Engineer: The target is a cyclin-like domain-containing protein from Candidatus Lokiarchaeota archaeon.

Target sequence: MIKLNSELLELLPQYVKKLGISREIEGFTKKILVAYLKKANVSGKNPNGVCAGALYLALKLHNKKISQRKIAKAAGVTEVTLRARYKELIEEIDFF

Starting nanobody, numbered sequentially along the chain: QVQLQESGGGLVQAGGSLRLSCAASGSSSSILWMGWYRQAPGKEREFVAAIVRYGIINYADSVKGRFTISRDNAKNTVYLQMNSLKPEDTAVYYCAVEDWESPFETYWGQGTQVTVSS

Predicted starting complex, target first:
Amino acid sequence: MIKLNSELLELLPQYVKKLGISREIEGFTKKILVAYLKKANVSGKNPNGVCAGALYLALKLHNKKISQRKIAKAAGVTEVTLRARYKELIEEIDFF
Amino acid sequence: QVQLQESGGGLVQAGGSLRLSCAASGSSSSILWMGWYRQAPGKEREFVAAIVRYGIINYADSVKGRFTISRDNAKNTVYLQMNSLKPEDTAVYYCAVEDWESPFETYWGQGTQVTVSS
């Protein structure tokens, strides 16, 4: 089983620096990750993809213009992986 | 196809309150998240508040403690309670959603004007 909490905490600051993400958005990304980890079976998932998916959601909600491609590149994952993790993240944190 | 109906805007004195509503209709699909955004003349549209799932709520720093986002699941309606309003809150307020049927796409309402006078 992967220890995603410590890996995600180390990865997120690196993406923040690479992409110039505000502390407000970083804080919200952490909230999303914590909520996701409480509900999801994350066994076997690449932590870079999970973090990228959460960051994309946070940026999208803050109406920021950073593209899926830029986020995926910064995280070292494909856009396909980013989109898959985004959908899983939302689906794993129950529907309204 | 999701359709959004916003209401509740108007003119109010500083220190006053307003409650905005946004009803989502035209689809039986699940709403993934709903949010409020605002745009003052000559400025970019900015984030105000969003609700994602049961417990994931976020506010812009400028409205924390004064604004409250909430949701009525039975009506697919999101609300924004705005208290202690300031002239700098004057803007057109937009509702936005993403639904399960069209992931990665954001649907926007037409906006409702909020004007706060001193």

Analyst: Every structure and every rise or fall in binding here comes from computation, with no measurement to confirm it.

Engineer: What happens with I51N and R53P together, in the binder's CDR2?

Analyst: The modelled interface deteriorates sharply, leaving no reliable placement for the binder. Ile51 has no regular target contact, while Arg53 lies against the target's Ile90 and Asp94. Proline could distort the loop and asparagine could unsettle its packing, but their effects can't be separated.

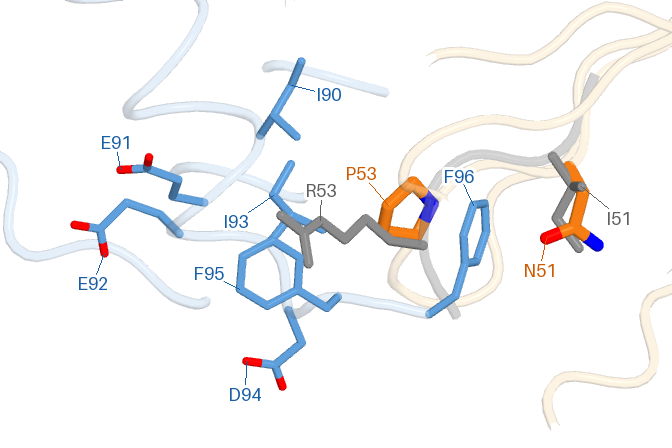
I51N and R53P overlaid on the earlier pose near Ile90 and Asp94, with old side chains gray, new ones orange and target residues blue. Throughout, dashed lines are the polar contacts of just the one model drawn; some don't hold up in repeat predictions, and the text doesn't count them.

Engineer: And L32F, in CDR1?

Analyst: Predicted affinity is about the same. Leucine touches the target's Ile90, and the larger phenylalanine also reaches Leu57 and Tyr86, while the binder's Tyr54 loses Asp94. The ring fits without clear benefit, so the starting design remains the current lead.

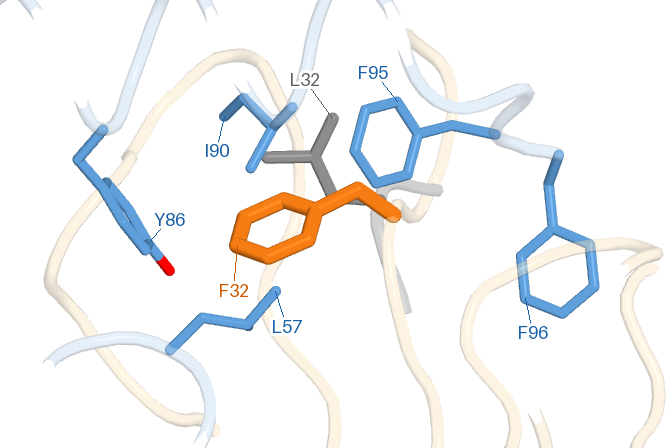
L32F beside the target's Leu57, Tyr86 and Ile90.

Engineer: How about pairing I51P with R53T?

Analyst: The predicted effect is strongly negative, and the binding arrangement becomes uncertain. Proline may disrupt the strand entering CDR2, and threonine may be too short to replace arginine against the target's Ile90 and Asp94. Either could be responsible.

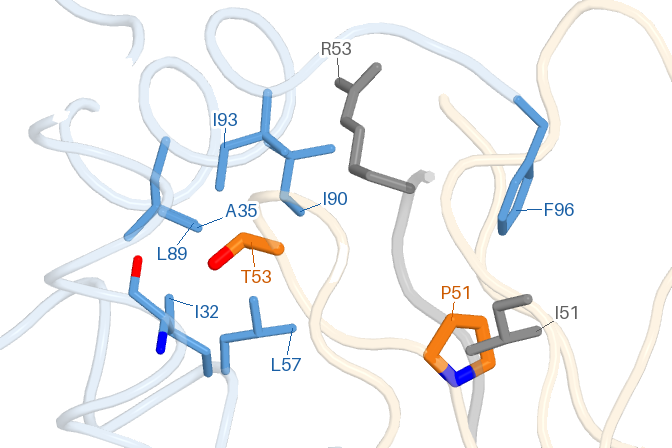
I51P and R53T overlaid on the earlier pose near the target's Ile90 and Ile93.

Engineer: What does R53W do alone?

Analyst: This candidate is expected to be a weaker binder. Tryptophan keeps the target's Ile90, adds Ile32, Leu57 and Leu89, and hydrogen-bonds to the Leu89 backbone. However, both it and the binder's Tyr54 leave Asp94, and the binder's Ile56 loses Ile93. The new contacts apparently don't repay that rearrangement.

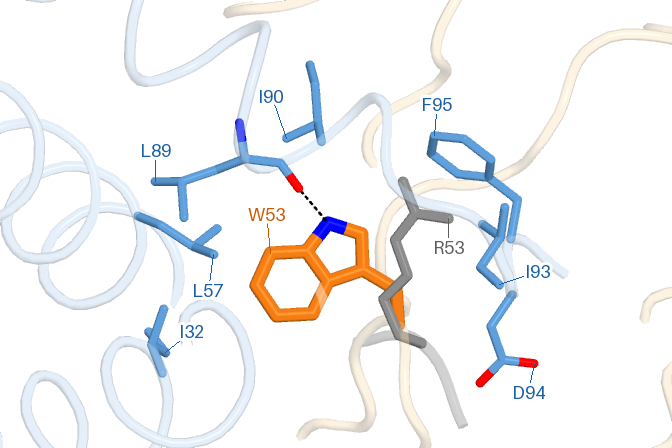
R53W among the target's Ile32, Leu57, Leu89 and Ile90.

Engineer: What about W33T, in CDR1?

Analyst: Predicted affinity decreases steeply, and no dependable complex emerges. Trp33 rests on the target's helical Leu61, and a small, polar threonine probably cannot cover that hydrophobic side chain.

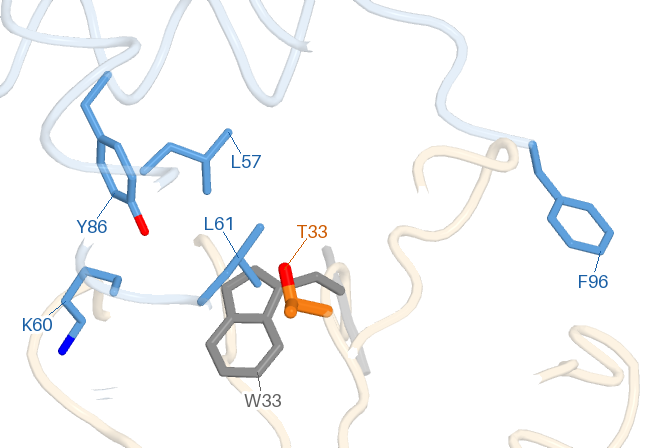
W33T near the target's Leu57, Lys60 and Leu61.

Engineer: And N58W, at the end of CDR2?

Analyst: The modelled interface deteriorates. Asparagine touches the target's Phe28 and hydrogen-bonds to His62. Tryptophan keeps Phe28 and adds Lys31, Ile32 and Phe95, but gives up that bond. The binder's Arg53 and Ile56 lose contacts, and its Lys64 approaches the similarly charged Lys31, suggesting that the bulk displaces its neighbours.

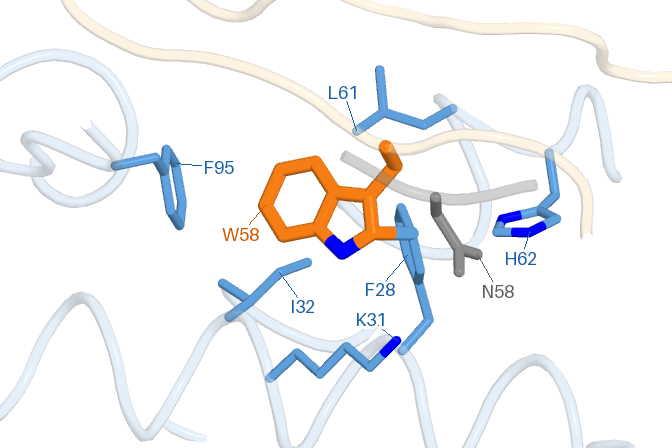
N58W beside the target's Phe28, Lys31, Ile32 and His62.

Engineer: How does R53Y fare?

Analyst: It is expected to be a far weaker binder, with no convincing placement. A rigid ring may not reproduce arginine's flexible fit against the target's Ile90 and Asp94, though the contacts don't explain why tyrosine fares worse than tryptophan.

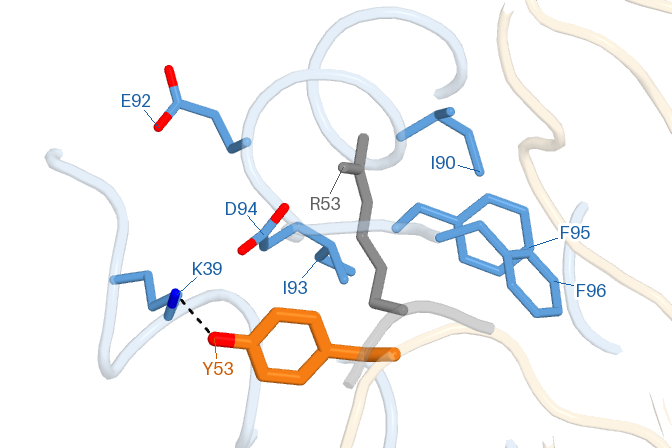
R53Y near the target's Ile90, Ile93 and Asp94.

Engineer: And R53I?

Analyst: The predicted effect is negative. Isoleucine only grazes the target's Ile90, Ile93 and Phe96, and misses Asp94. A short, branched hydrocarbon seems a poor substitute for a long, positive side chain beside an acidic residue.

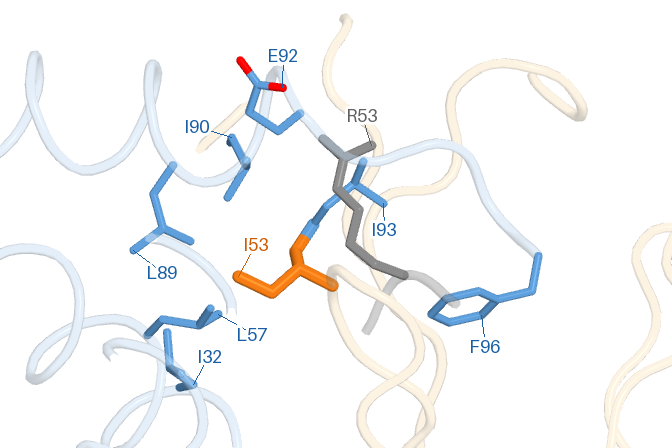
R53I near the target's Ile90, Ile93 and Phe96.

Engineer: Does R53L behave any differently?

Analyst: Predicted affinity decreases here too. Leucine trades the target's Ile90 and Asp94 for Leu89 and Ile93. As with tryptophan, the binder's Tyr54 shifts from Asp94 to Lys39 and Glu92. A new backbone hydrogen bond between the binder's Arg45 and the target's Asn63 doesn't appear to compensate.

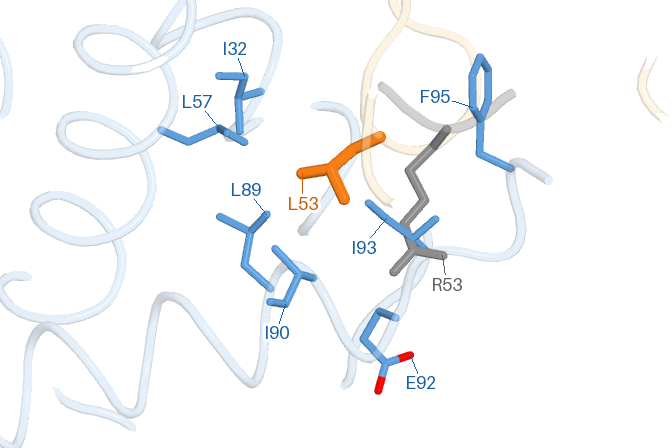
R53L beside the target's Leu89, Ile90 and Ile93.

Engineer: Over in CDR3, what does E105D do?

Analyst: The predicted effect is neutral. Both acids merely brush the target's Lys60, so shortening the side chain while keeping its charge probably costs little.

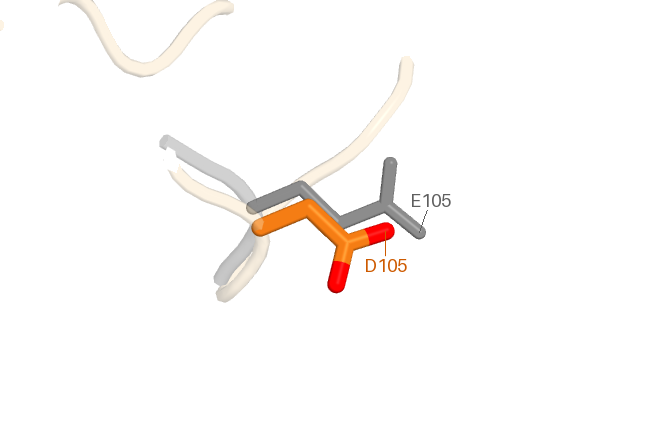
E105D, with no target residue close enough to be drawn.

Engineer: What about M34E, in CDR1?

Analyst: The modelled interface holds roughly level. Neither methionine nor glutamate keeps a target contact. This position usually faces the nanobody's core, so a charge could carry a folding cost that this outcome doesn't address.

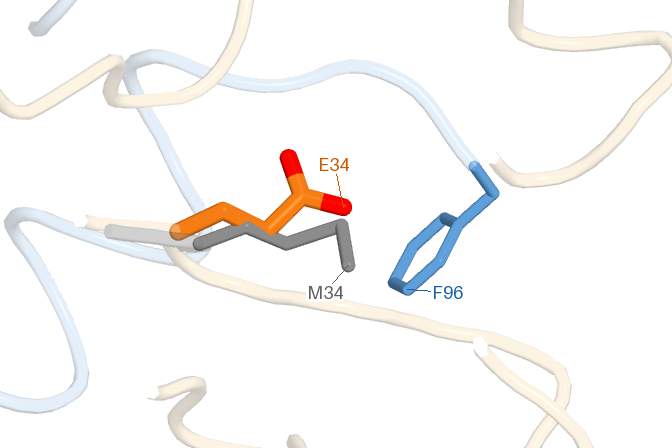
M34E with the target's Phe96.

Engineer: And W33F?

Analyst: The predicted effect is heavily negative, and the complex can't be modelled with confidence. Phenylalanine is still aromatic, so the fit against the target's Leu61 may depend on tryptophan's larger double ring.

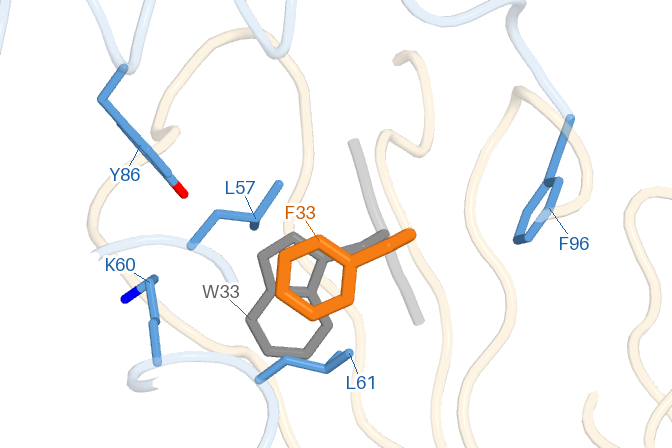
W33F near the target's Leu57, Leu61 and Tyr86.

Engineer: What if W33M comes with T106D, in CDR3?

Analyst: Predicted affinity decreases greatly, again without a trustworthy placement. Methionine replaces the ring on the target's Leu61, and aspartate replaces a threonine that hydrogen-bonds to Lys60. Losing tryptophan could suffice, given the other Trp33 mutations, but T106D isn't assessed alone.

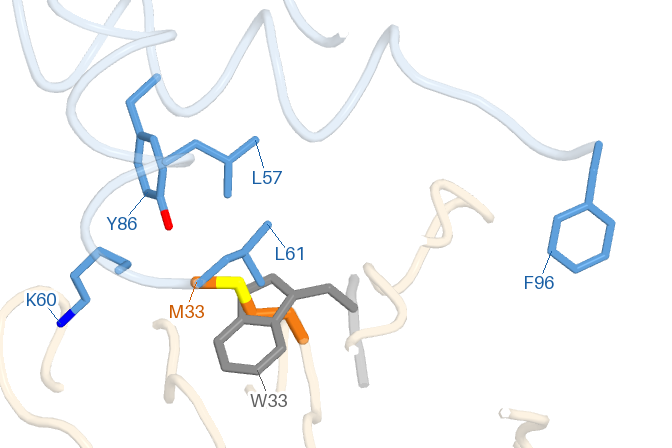
W33M near the target's Lys60 and Leu61.

Engineer: How about M34L?

Analyst: It is expected to bind about as well as the current lead. Leucine stays hydrophobic and, like methionine, has no lasting target contact. The binder's Tyr54 picks up the target's Lys39 and Ile93 without evident advantage.

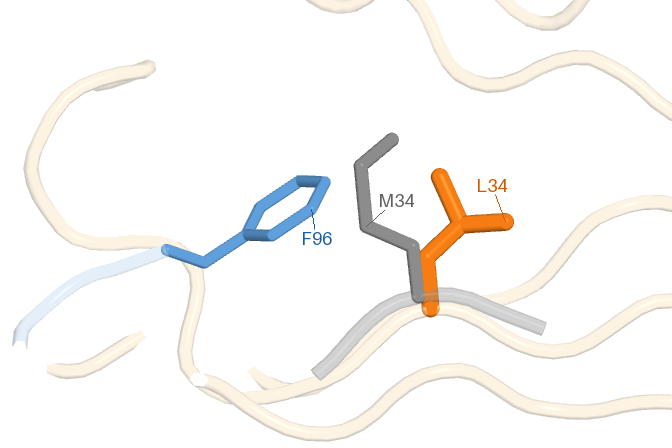
M34L with the target's Phe96.

Engineer: And R53H?

Analyst: Predicted affinity is essentially unchanged, so the starting design stays the current lead. Histidine loses the target's Ile90 but keeps Asp94, although the binder's Tyr54 leaves it. Among the mutations here, only histidine is seen to retain Asp94, which suggests that this polar contact matters in this design.

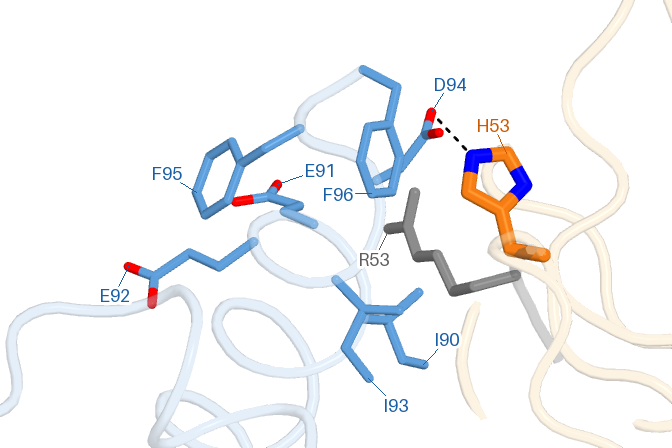
R53H near the target's Ile90 and Asp94.

Engineer: What does W100R do in CDR3?

Analyst: Predicted affinity increases, making this the current lead. Tryptophan only skims the target's Glu91, and arginine forms no persistent contact in this model. Elsewhere, the binder's Met34 and Val78 meet the target's Phe96, its Arg71 hydrogen-bonds to the Phe95 backbone, and its Tyr54 loses Asp94. Positive charge near Glu91 may help, but the contacts don't establish the cause.

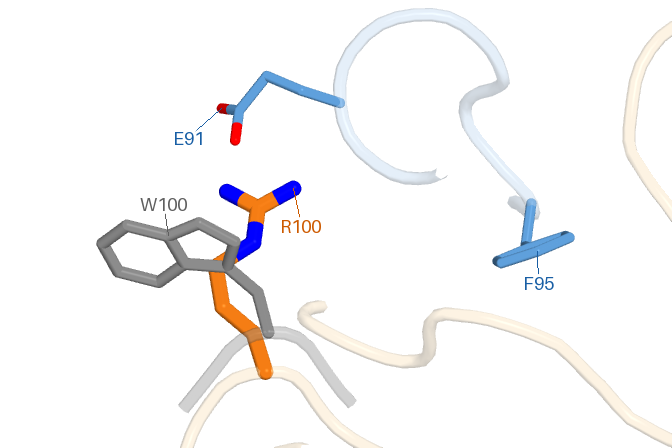
W100R with the target's Glu91 and Phe95.

Engineer: With that carried forward, what about V52L in CDR2?

Analyst: The modelled interface improves, and this candidate becomes the current lead. Valine lies against the target's Ile93 and Phe95, whereas leucine sits on Leu61. The longer side chain plausibly completes the hydrophobic cluster around that residue, alongside the binder's Trp33 and Tyr37.

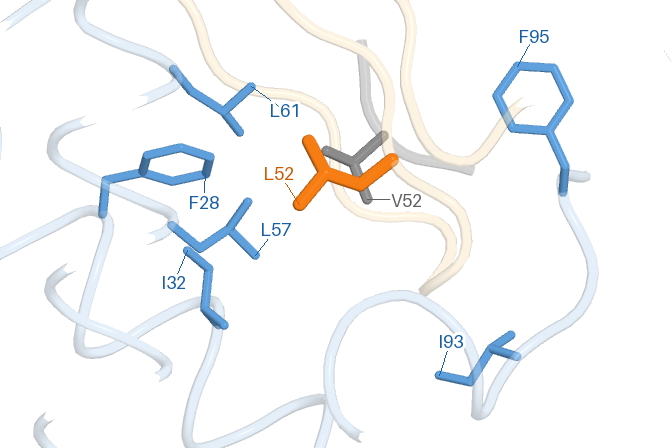
V52L among the target's Leu61, Ile93 and Phe95.

Engineer: And adding Y54G and I56L, in the same loop?

Analyst: This candidate is expected to be a stronger binder and takes over as the current lead. Tyr54 rests on the target's Ile93, while glycine only brushes Ile93 and Asp94. At position 56, leucine keeps the target's Phe28 and exchanges Ala35 for Lys31 and Ile32. Glycine may ease the turn and leucine may fit the helix better, but neither can be credited separately.

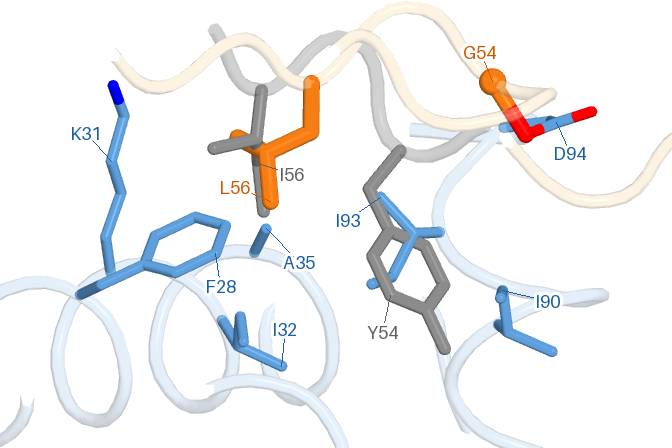
Y54G and I56L near the target's Phe28, Lys31, Ile32 and Ile93.

Engineer: Which design comes out best overall?

Analyst: The one combining W100R, V52L, Y54G and I56L. It is expected to be a much stronger binder than the start, and its interface is modelled with confidence.

Its sequence: QVQLQESGGGLVQAGGSLRLSCAASGSSSSILWMGWYRQAPGKEREFVAAILRGGLINYADSVKGRFTISRDNAKNTVYLQMNSLKPEDTAVYYCAVEDRESPFETYWGQGTQVTVSS

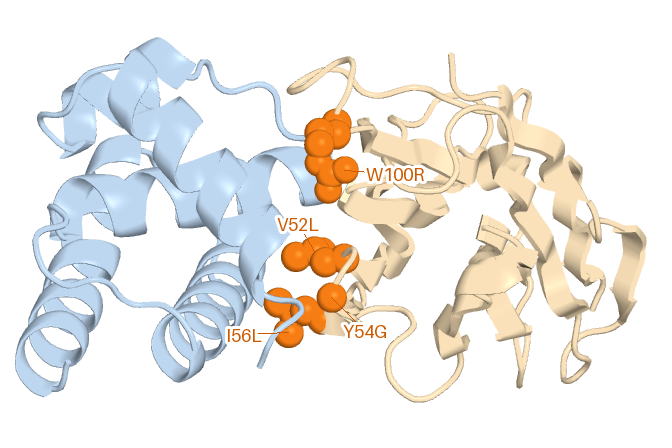
The final complex, with the target pale blue, the binder pale orange and the side chains that differ from the start as orange spheres.

Engineer: So what does this target want from a binder?

Analyst: The predictions favor hydrophobic cover for the target's Leu61, supplied by the binder's Trp33, Tyr37, Phe47 and Leu52. Beside that, the binder's Leu56 fits against Phe28, Lys31 and Ile32, accompanied by glycine at 54, while its Leu32 covers Ile90 and Phe104 lies against Arg83, Tyr86 and Lys87.

Polar partners surround this core. In the final model, the binder's Arg100 forms a salt bridge with Glu91, its Glu98 hydrogen-bonds to Tyr86, and its Thr106 to Lys60. Backbone hydrogen bonds link the binder's Tyr37, Ile57, Asp61 and Phe104 to the target's Leu61, Lys31, Glu24 and Lys60, respectively. These residues aren't all varied, so their individual importance is uncertain.

At binder position 53, the predictions favor arginine or histidine over tryptophan, tyrosine, isoleucine or leucine, although Arg53 isn't among the final design's main contacts. They argue against shrinking Trp33, putting tryptophan at 58, and the proline-containing pairs at 51 and 53. Extra contacts alone aren't enough, and the favored side chains appear to be those that suit the local shape and charge.